Shaping a nanobody against the DNA polymerase III beta subunit

An arginine on a helix of the target lies among a group of nanobody side chains, with an aspartate pairing with its charge, a tyrosine hydrogen bonding to it, and another tyrosine and a leucine resting against it. The target is the beta subunit of DNA polymerase III from Enterobacteriaceae, and the binder is a nanobody of 118 residues. Every structure and outcome here comes from computation, and none from measurement.

Target sequence: MITVKRAEYLSALTCAGVKDVRYYINGIFFDSEGFIVATDGHRLFCGKATTEGESVIINVKAKPPAKFDHVIINTERHSATFIDDKAQEVLTSPIEIIDGRFPDWRRVSHFKPGKVEAIGIHMPYLADAAKCSKYFDKKANGVLEMQDSASATRFRLGQDAYMLIMPVRM

Starting nanobody: QVQLVESGGGLVQAGGSLRLSCAASGSSISSYGMGWYRQAPGKERELVAAIQRTGSNTYYADSVKGRFTISRDNAKNTVYLQMNSLKPEDTAVYYCAAYVPLPFEDYWGQGTQVTVSS

Numbering runs sequentially along each chain, without an antibody numbering scheme. That arginine is the target's R107. Each round makes one substitution in the parent sequence, meaning the best design so far, and compares the variant with it.

Round 1. What does Q52R do in CDR2, where the binder's glutamine only grazes target residues R107, V108, H110, Q147 and S151?

Result: The substitution is predicted to impair binding, and the parent stays. The variant has no reliable pose to inspect, but a longer, positive side chain may be unwelcome so near the target's R107.

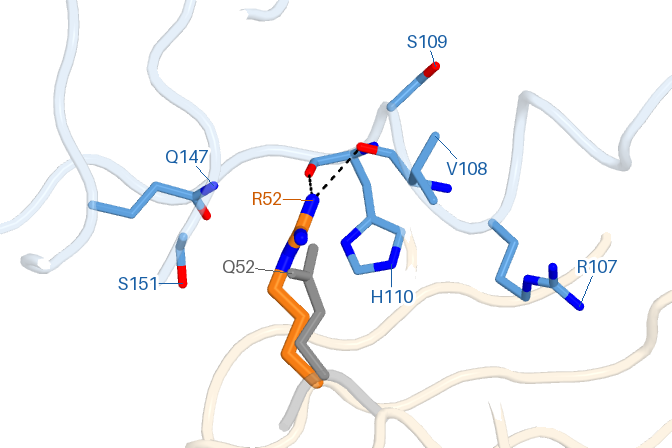
Q52R near target R107, H110 and Q147, with the old side chain gray, the new one orange and target residues blue. Dashes in these pictures mark polar contacts in a single prediction; a bond that most other predictions lack is treated as absent in the text.

Round 2. The binder's S56, also in CDR2, hydrogen bonds to the target's K112. How does S56N compare?

Result: Predicted binding is about the same, so serine is retained. Asparagine makes only glancing contact with K112, which suggests that the hydrogen bond contributes little.

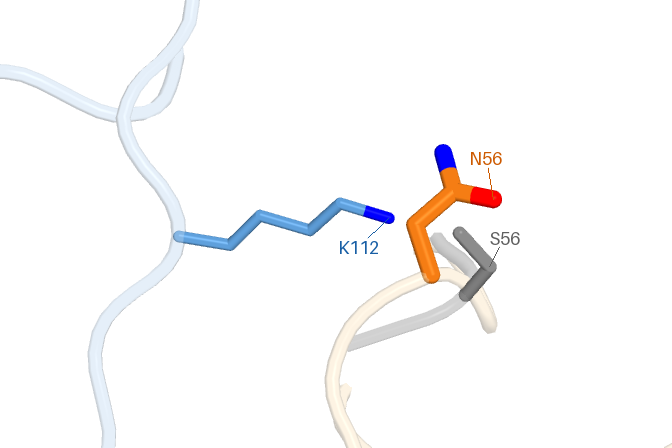
S56N beside target K112.

Round 3. Next door, the binder's N57 hydrogen bonds to the target's H110 backbone and Q147, and lies against K112. What happens when N57Q lengthens it?

Result: The change is computed to be neutral and is not kept. Glutamine preserves the Q147 bond and K112 packing, while its backbone partner becomes K112. One hydrogen bond seems to stand in for another.

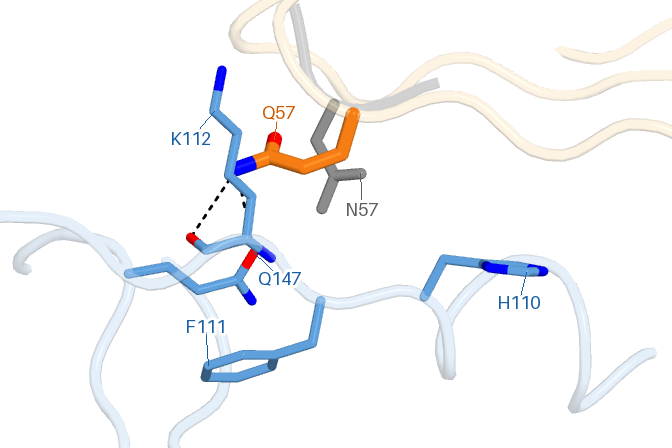
N57Q with target H110, F111, K112 and Q147.

Round 4. The binder's Y59 rests on the target's H110. What follows from Y59T at this CDR2 position?

Result: The variant is expected to be a weaker binder and is set aside. Its placement is uncertain, though a short threonine probably cannot replace the broad surface that a ring offers to histidine.

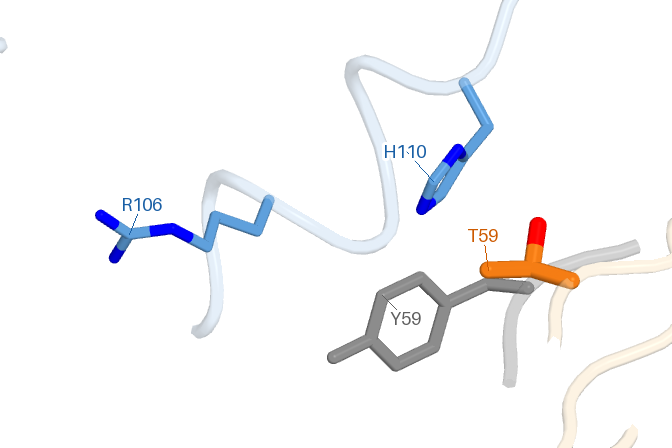
Y59T near target R106 and H110.

Round 5. In CDR3, the binder's P103 sits against the target's G41 and hydrogen bonds through its backbone to R22. How does P103N fare?

Result: This substitution is predicted to improve binding, and it enters the parent sequence. Asparagine hardly meets G41 and the R22 bond is gone, so the contacts do not explain the gain. Removing proline's backbone constraint may let the loop settle differently.

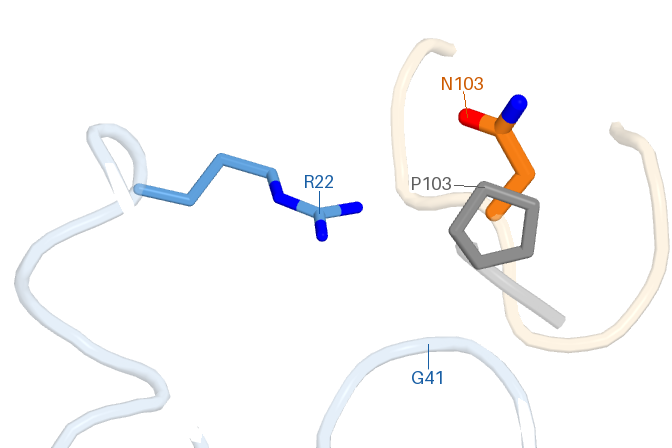
P103N with target R22 and G41.

Round 6. What is the effect of Y99R, which replaces a CDR3 tyrosine lying against the target's R107?

Result: It is computed to be strongly unfavorable, and tyrosine stays. No dependable pose emerges. The likely trouble is that a ring suited to packing against arginine gives way to a charge that repels it.

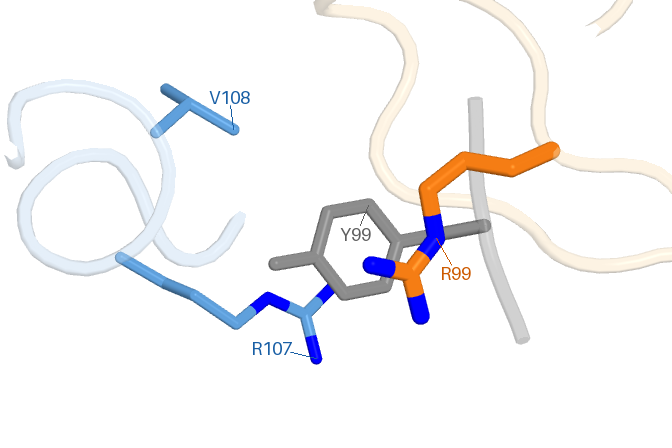
Y99R beside target R107 and V108.

Round 7. In the current parent, the binder's N57 touches the target's K112 and hydrogen bonds to Q147. What does the nonpolar substitution N57I do?

Result: Binding is predicted to change little, and the parent stands. Isoleucine makes no consistent target contact. Elsewhere, the binder's R53 gains a salt bridge to target D148, while its L102 leaves target H42. Either the asparagine's contacts matter little or these shifts offset their loss.

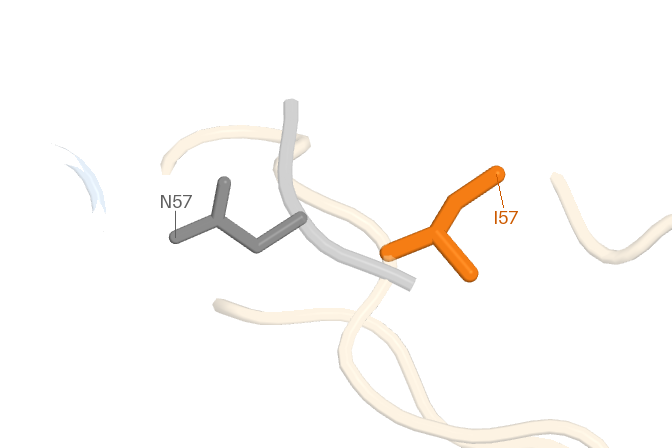
N57I, with the old binder laid onto the new pose and no target residue close enough to draw.

Round 8. The binder's F104, in CDR3, now contacts target residues I25, T39 and P103. How does F104I affect the design?

Result: A weaker binder is expected, so phenylalanine remains. Isoleucine keeps the target's I25 and P103 and picks up Y24, but loses T39. Both side chains are hydrophobic, so the ring's size or flat shape may be what counts.

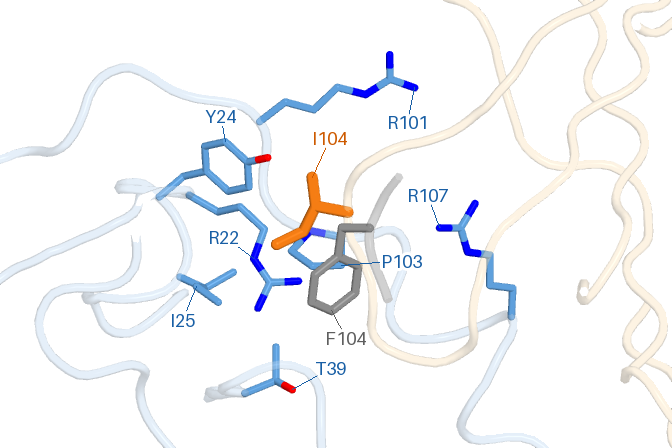
F104I among target Y24, I25, T39 and P103.

Round 9. The binder's L102 reaches from CDR3 into a pocket formed by target G41, H42, R43, L44, V108 and M166. What comes of L102A?

Result: The substitution is computed to be unfavorable and is dropped. Alanine only brushes G41, H42 and M166. The binder's F104 trades target I25 for G41 and V108, and its N103 gains a backbone bond to target R22, but this apparently cannot make up for an underfilled pocket.

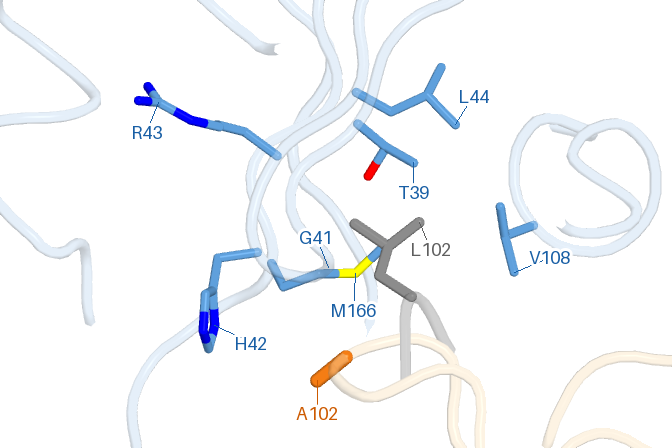
L102A with target G41, H42, L44, V108 and M166.

Round 10. With P103N in place, the binder's Y59 lies against both R106 and H110 of the target. What does Y59T do in this setting?

Result: As before, it is predicted to impair binding and is not adopted. The pose is again unreliable. Getting the same outcome in two backgrounds supports the idea that this surface suits a large ring.

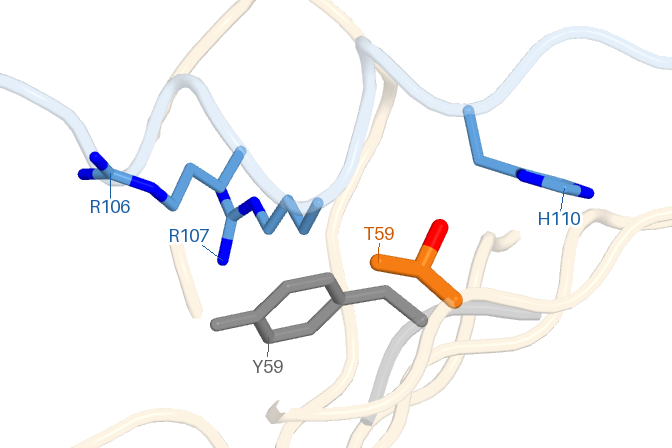
Y59T near target R106, R107 and H110.

Round 11. The binder's R53, in CDR2, hydrogen bonds to the backbone of target A150. How does the charge-preserving R53K compare?

Result: The variant is expected to bind about as well, and arginine is retained. Lysine just skims A150, so that backbone bond appears dispensable.

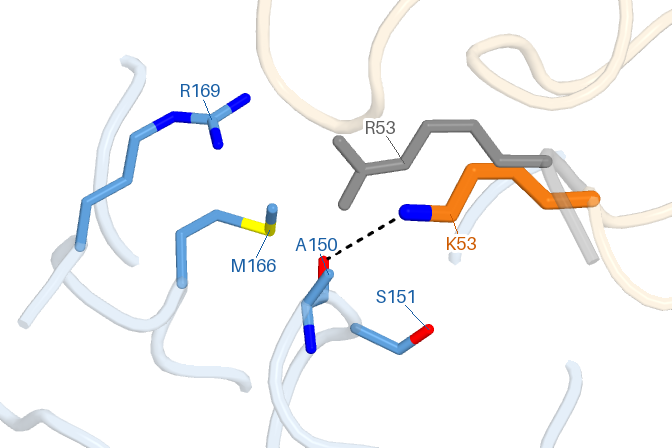
R53K near target A150, S151 and R169.

Round 12. What happens with L102H, given the binder leucine's contacts with target G41 through L44, V108 and M166?

Result: It is predicted to impair binding severely, and leucine stays. The variant cannot be placed with confidence. Burying a polar ring among greasy side chains is probably costly, and together with the alanine result this suggests that the pocket needs nonpolar bulk.

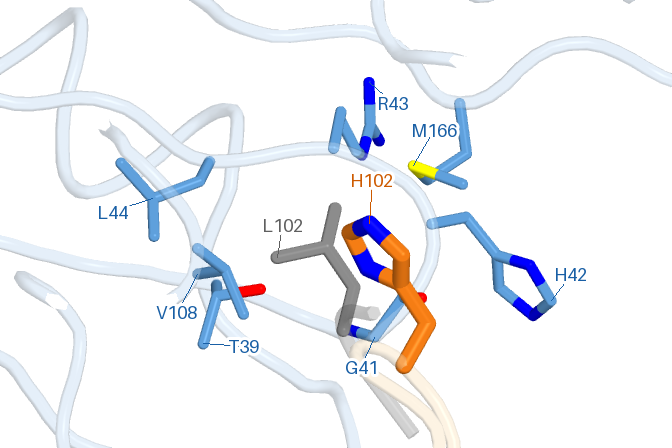
L102H with target H42, L44, V108 and M166.

Round 13. The binder's D106, in CDR3, forms a salt bridge with the target's R107. What is the effect of D106F?

Result: The variant is expected to be a much weaker binder and is discarded. It has no trustworthy pose. Phenylalanine cannot balance the arginine's charge, which is a likely cause, although its bulk could also disturb the loop.

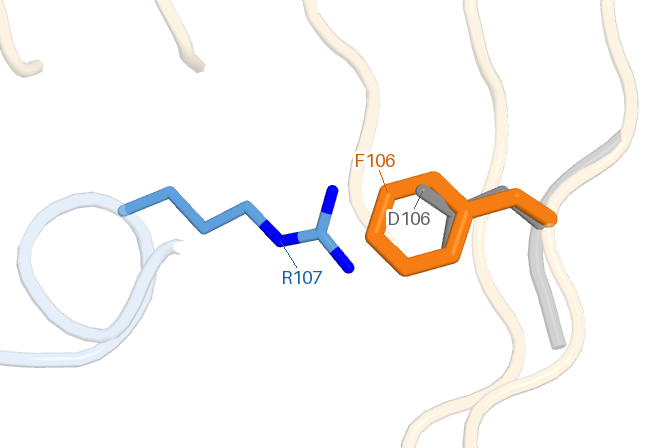
D106F beside target R107, with the variant laid onto the earlier design's pose.

Round 14. The binder's P101, in CDR3, contacts the target's M166. What does P101F do here?

Result: The substitution is computed to be favorable and joins P103N in the parent sequence. Phenylalanine occupies the pocket, touching target G41, H42, R43, L44, V108, A152, L164 and M166, while its backbone hydrogen bonds to R107. The binder's L102 gives up G41, H42 and R43.

Further contacts appear: binder L47 meets target D104, binder R53 forms a salt bridge with D148, and binder Y99 bonds to the R107 backbone. The gain plausibly comes from a ring that fills the pocket more completely than leucine does, perhaps helped by these adjustments.

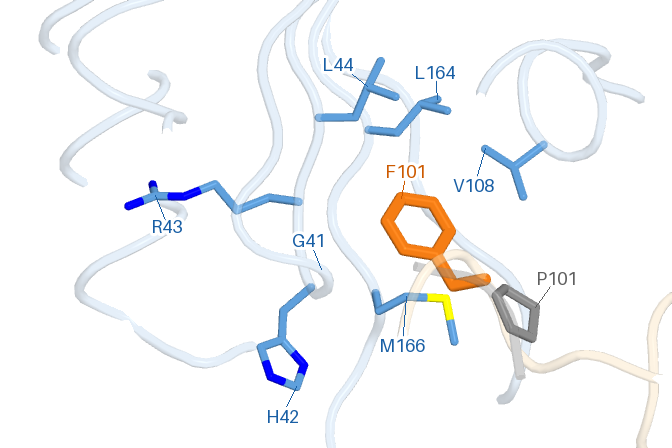
P101F among target H42, L44, V108, L164 and M166.

Round 15. The binder's Y99 now both packs against the target's R107 and hydrogen bonds to its backbone. How does removing the hydroxyl with Y99F play out?

Result: Predicted binding is essentially unchanged, and the parent keeps tyrosine. Phenylalanine loses the bond but still lies against R107, suggesting that the ring does most of the work.

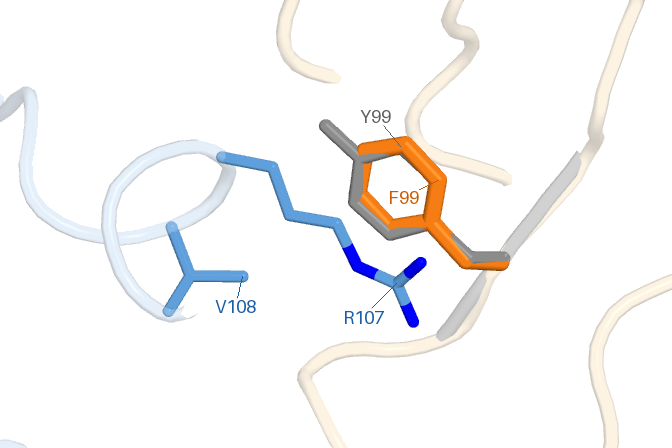
Y99F beside target R107 and V108.

Round 16. In this parent, the binder's N57 touches target H110 and F111 and hydrogen bonds to the H110 backbone. What about N57S?

Result: A stronger binder is expected, and the substitution is carried forward. Serine keeps both packing contacts and hydrogen bonds to H110 itself. The binder's Q52 exchanges a bond to the H110 backbone for one to target S151, and its L47 leaves target D104. A small polar group may let CDR2 seat better in this background, though the neutral results for glutamine and isoleucine in earlier parents argue against a strict size rule.

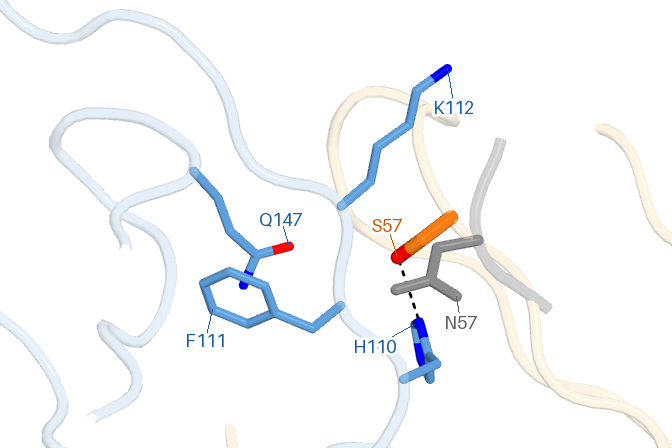
N57S with target H110, F111, K112 and Q147.

Round 17. The binder's S57 hydrogen bonds to target H110 and rests against H110 and F111. How does S57M fare?

Result: It is computed to be unfavorable, so serine stays. Methionine keeps the packing and reaches K112, but loses the hydrogen bond. Binder Q52 loses its bond to target S151 and binder R53 leaves A150, while L47 regains target D104. The extra packing apparently does not repay the lost polar contacts.

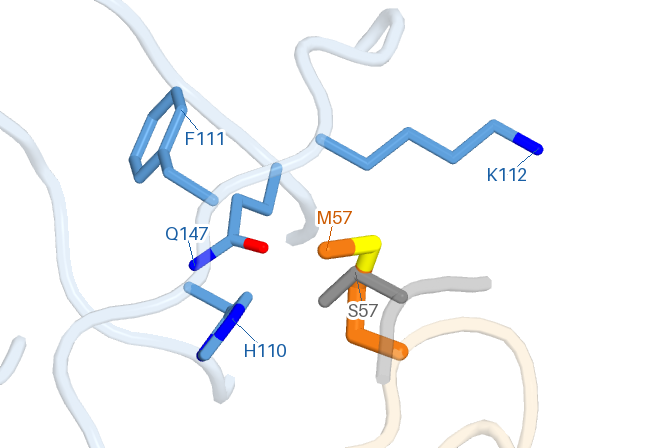
S57M with target H110, F111 and K112.

Round 18. With serine at position 57, the binder's Y99 still lies against target R107 and bonds to its backbone. What does Y99F do now?

Result: It is again computed to be neutral, and the parent is unchanged. The packing survives without the hydrogen bond, which once more points to the ring as the useful part.

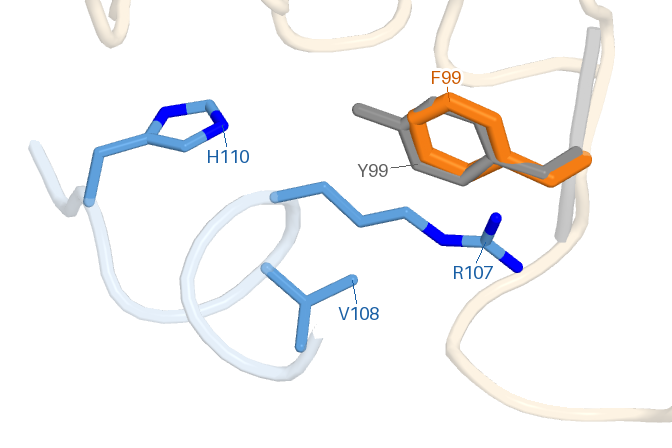
Y99F near target R107, V108 and H110.

The best design overall carries N57S, P101F and P103N. It has a confidently modelled interface and is expected to be a much stronger binder than the starting nanobody.

Final nanobody: QVQLVESGGGLVQAGGSLRLSCAASGSSISSYGMGWYRQAPGKERELVAAIQRTGSSTYYADSVKGRFTISRDNAKNTVYLQMNSLKPEDTAVYYCAAYVFLNFEDYWGQGTQVTVSS

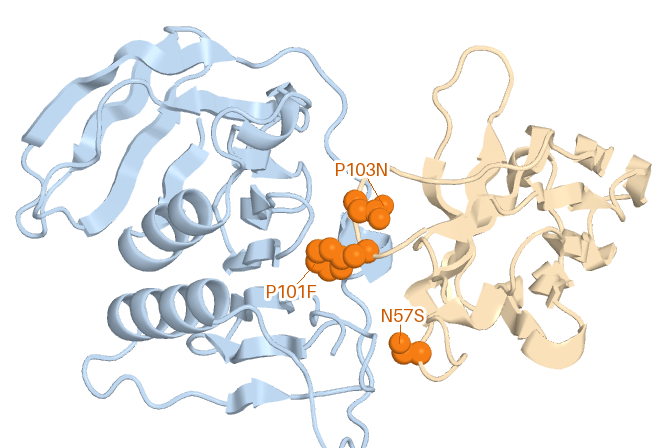
The whole final complex, with the target pale blue, the binder pale orange and the side chains that differ from the start as orange spheres.

The predictions favor a binder that fills the target's pocket and surrounds R107. The pocket lined by target L44, V108, L164 and M166 suits a large hydrophobic side chain, supplied by the binder's F101. Alongside it, binder L102 ends up against target T39, P103, W105, R107 and V108. Phenylalanine is preferred to isoleucine at binder position 104, and asparagine to proline at 103, although both comparisons precede P101F.

Around the target's R107, the predictions favor an aspartate at binder position 106 and an aromatic ring at 99, with or without a hydroxyl. The binder's framework Y37 adds hydrogen bonds to target D104 and R107, but is untested. Along target H110, the preferred residues are tyrosine at binder position 59 and a small, polar serine at 57, while 53 and 56 tolerate conservative changes. The binder changes to avoid, by these predictions, are arginine at 52 or 99, threonine at 59, methionine at 57, a tiny or polar side chain at 102, and loss of the acid that pairs with R107.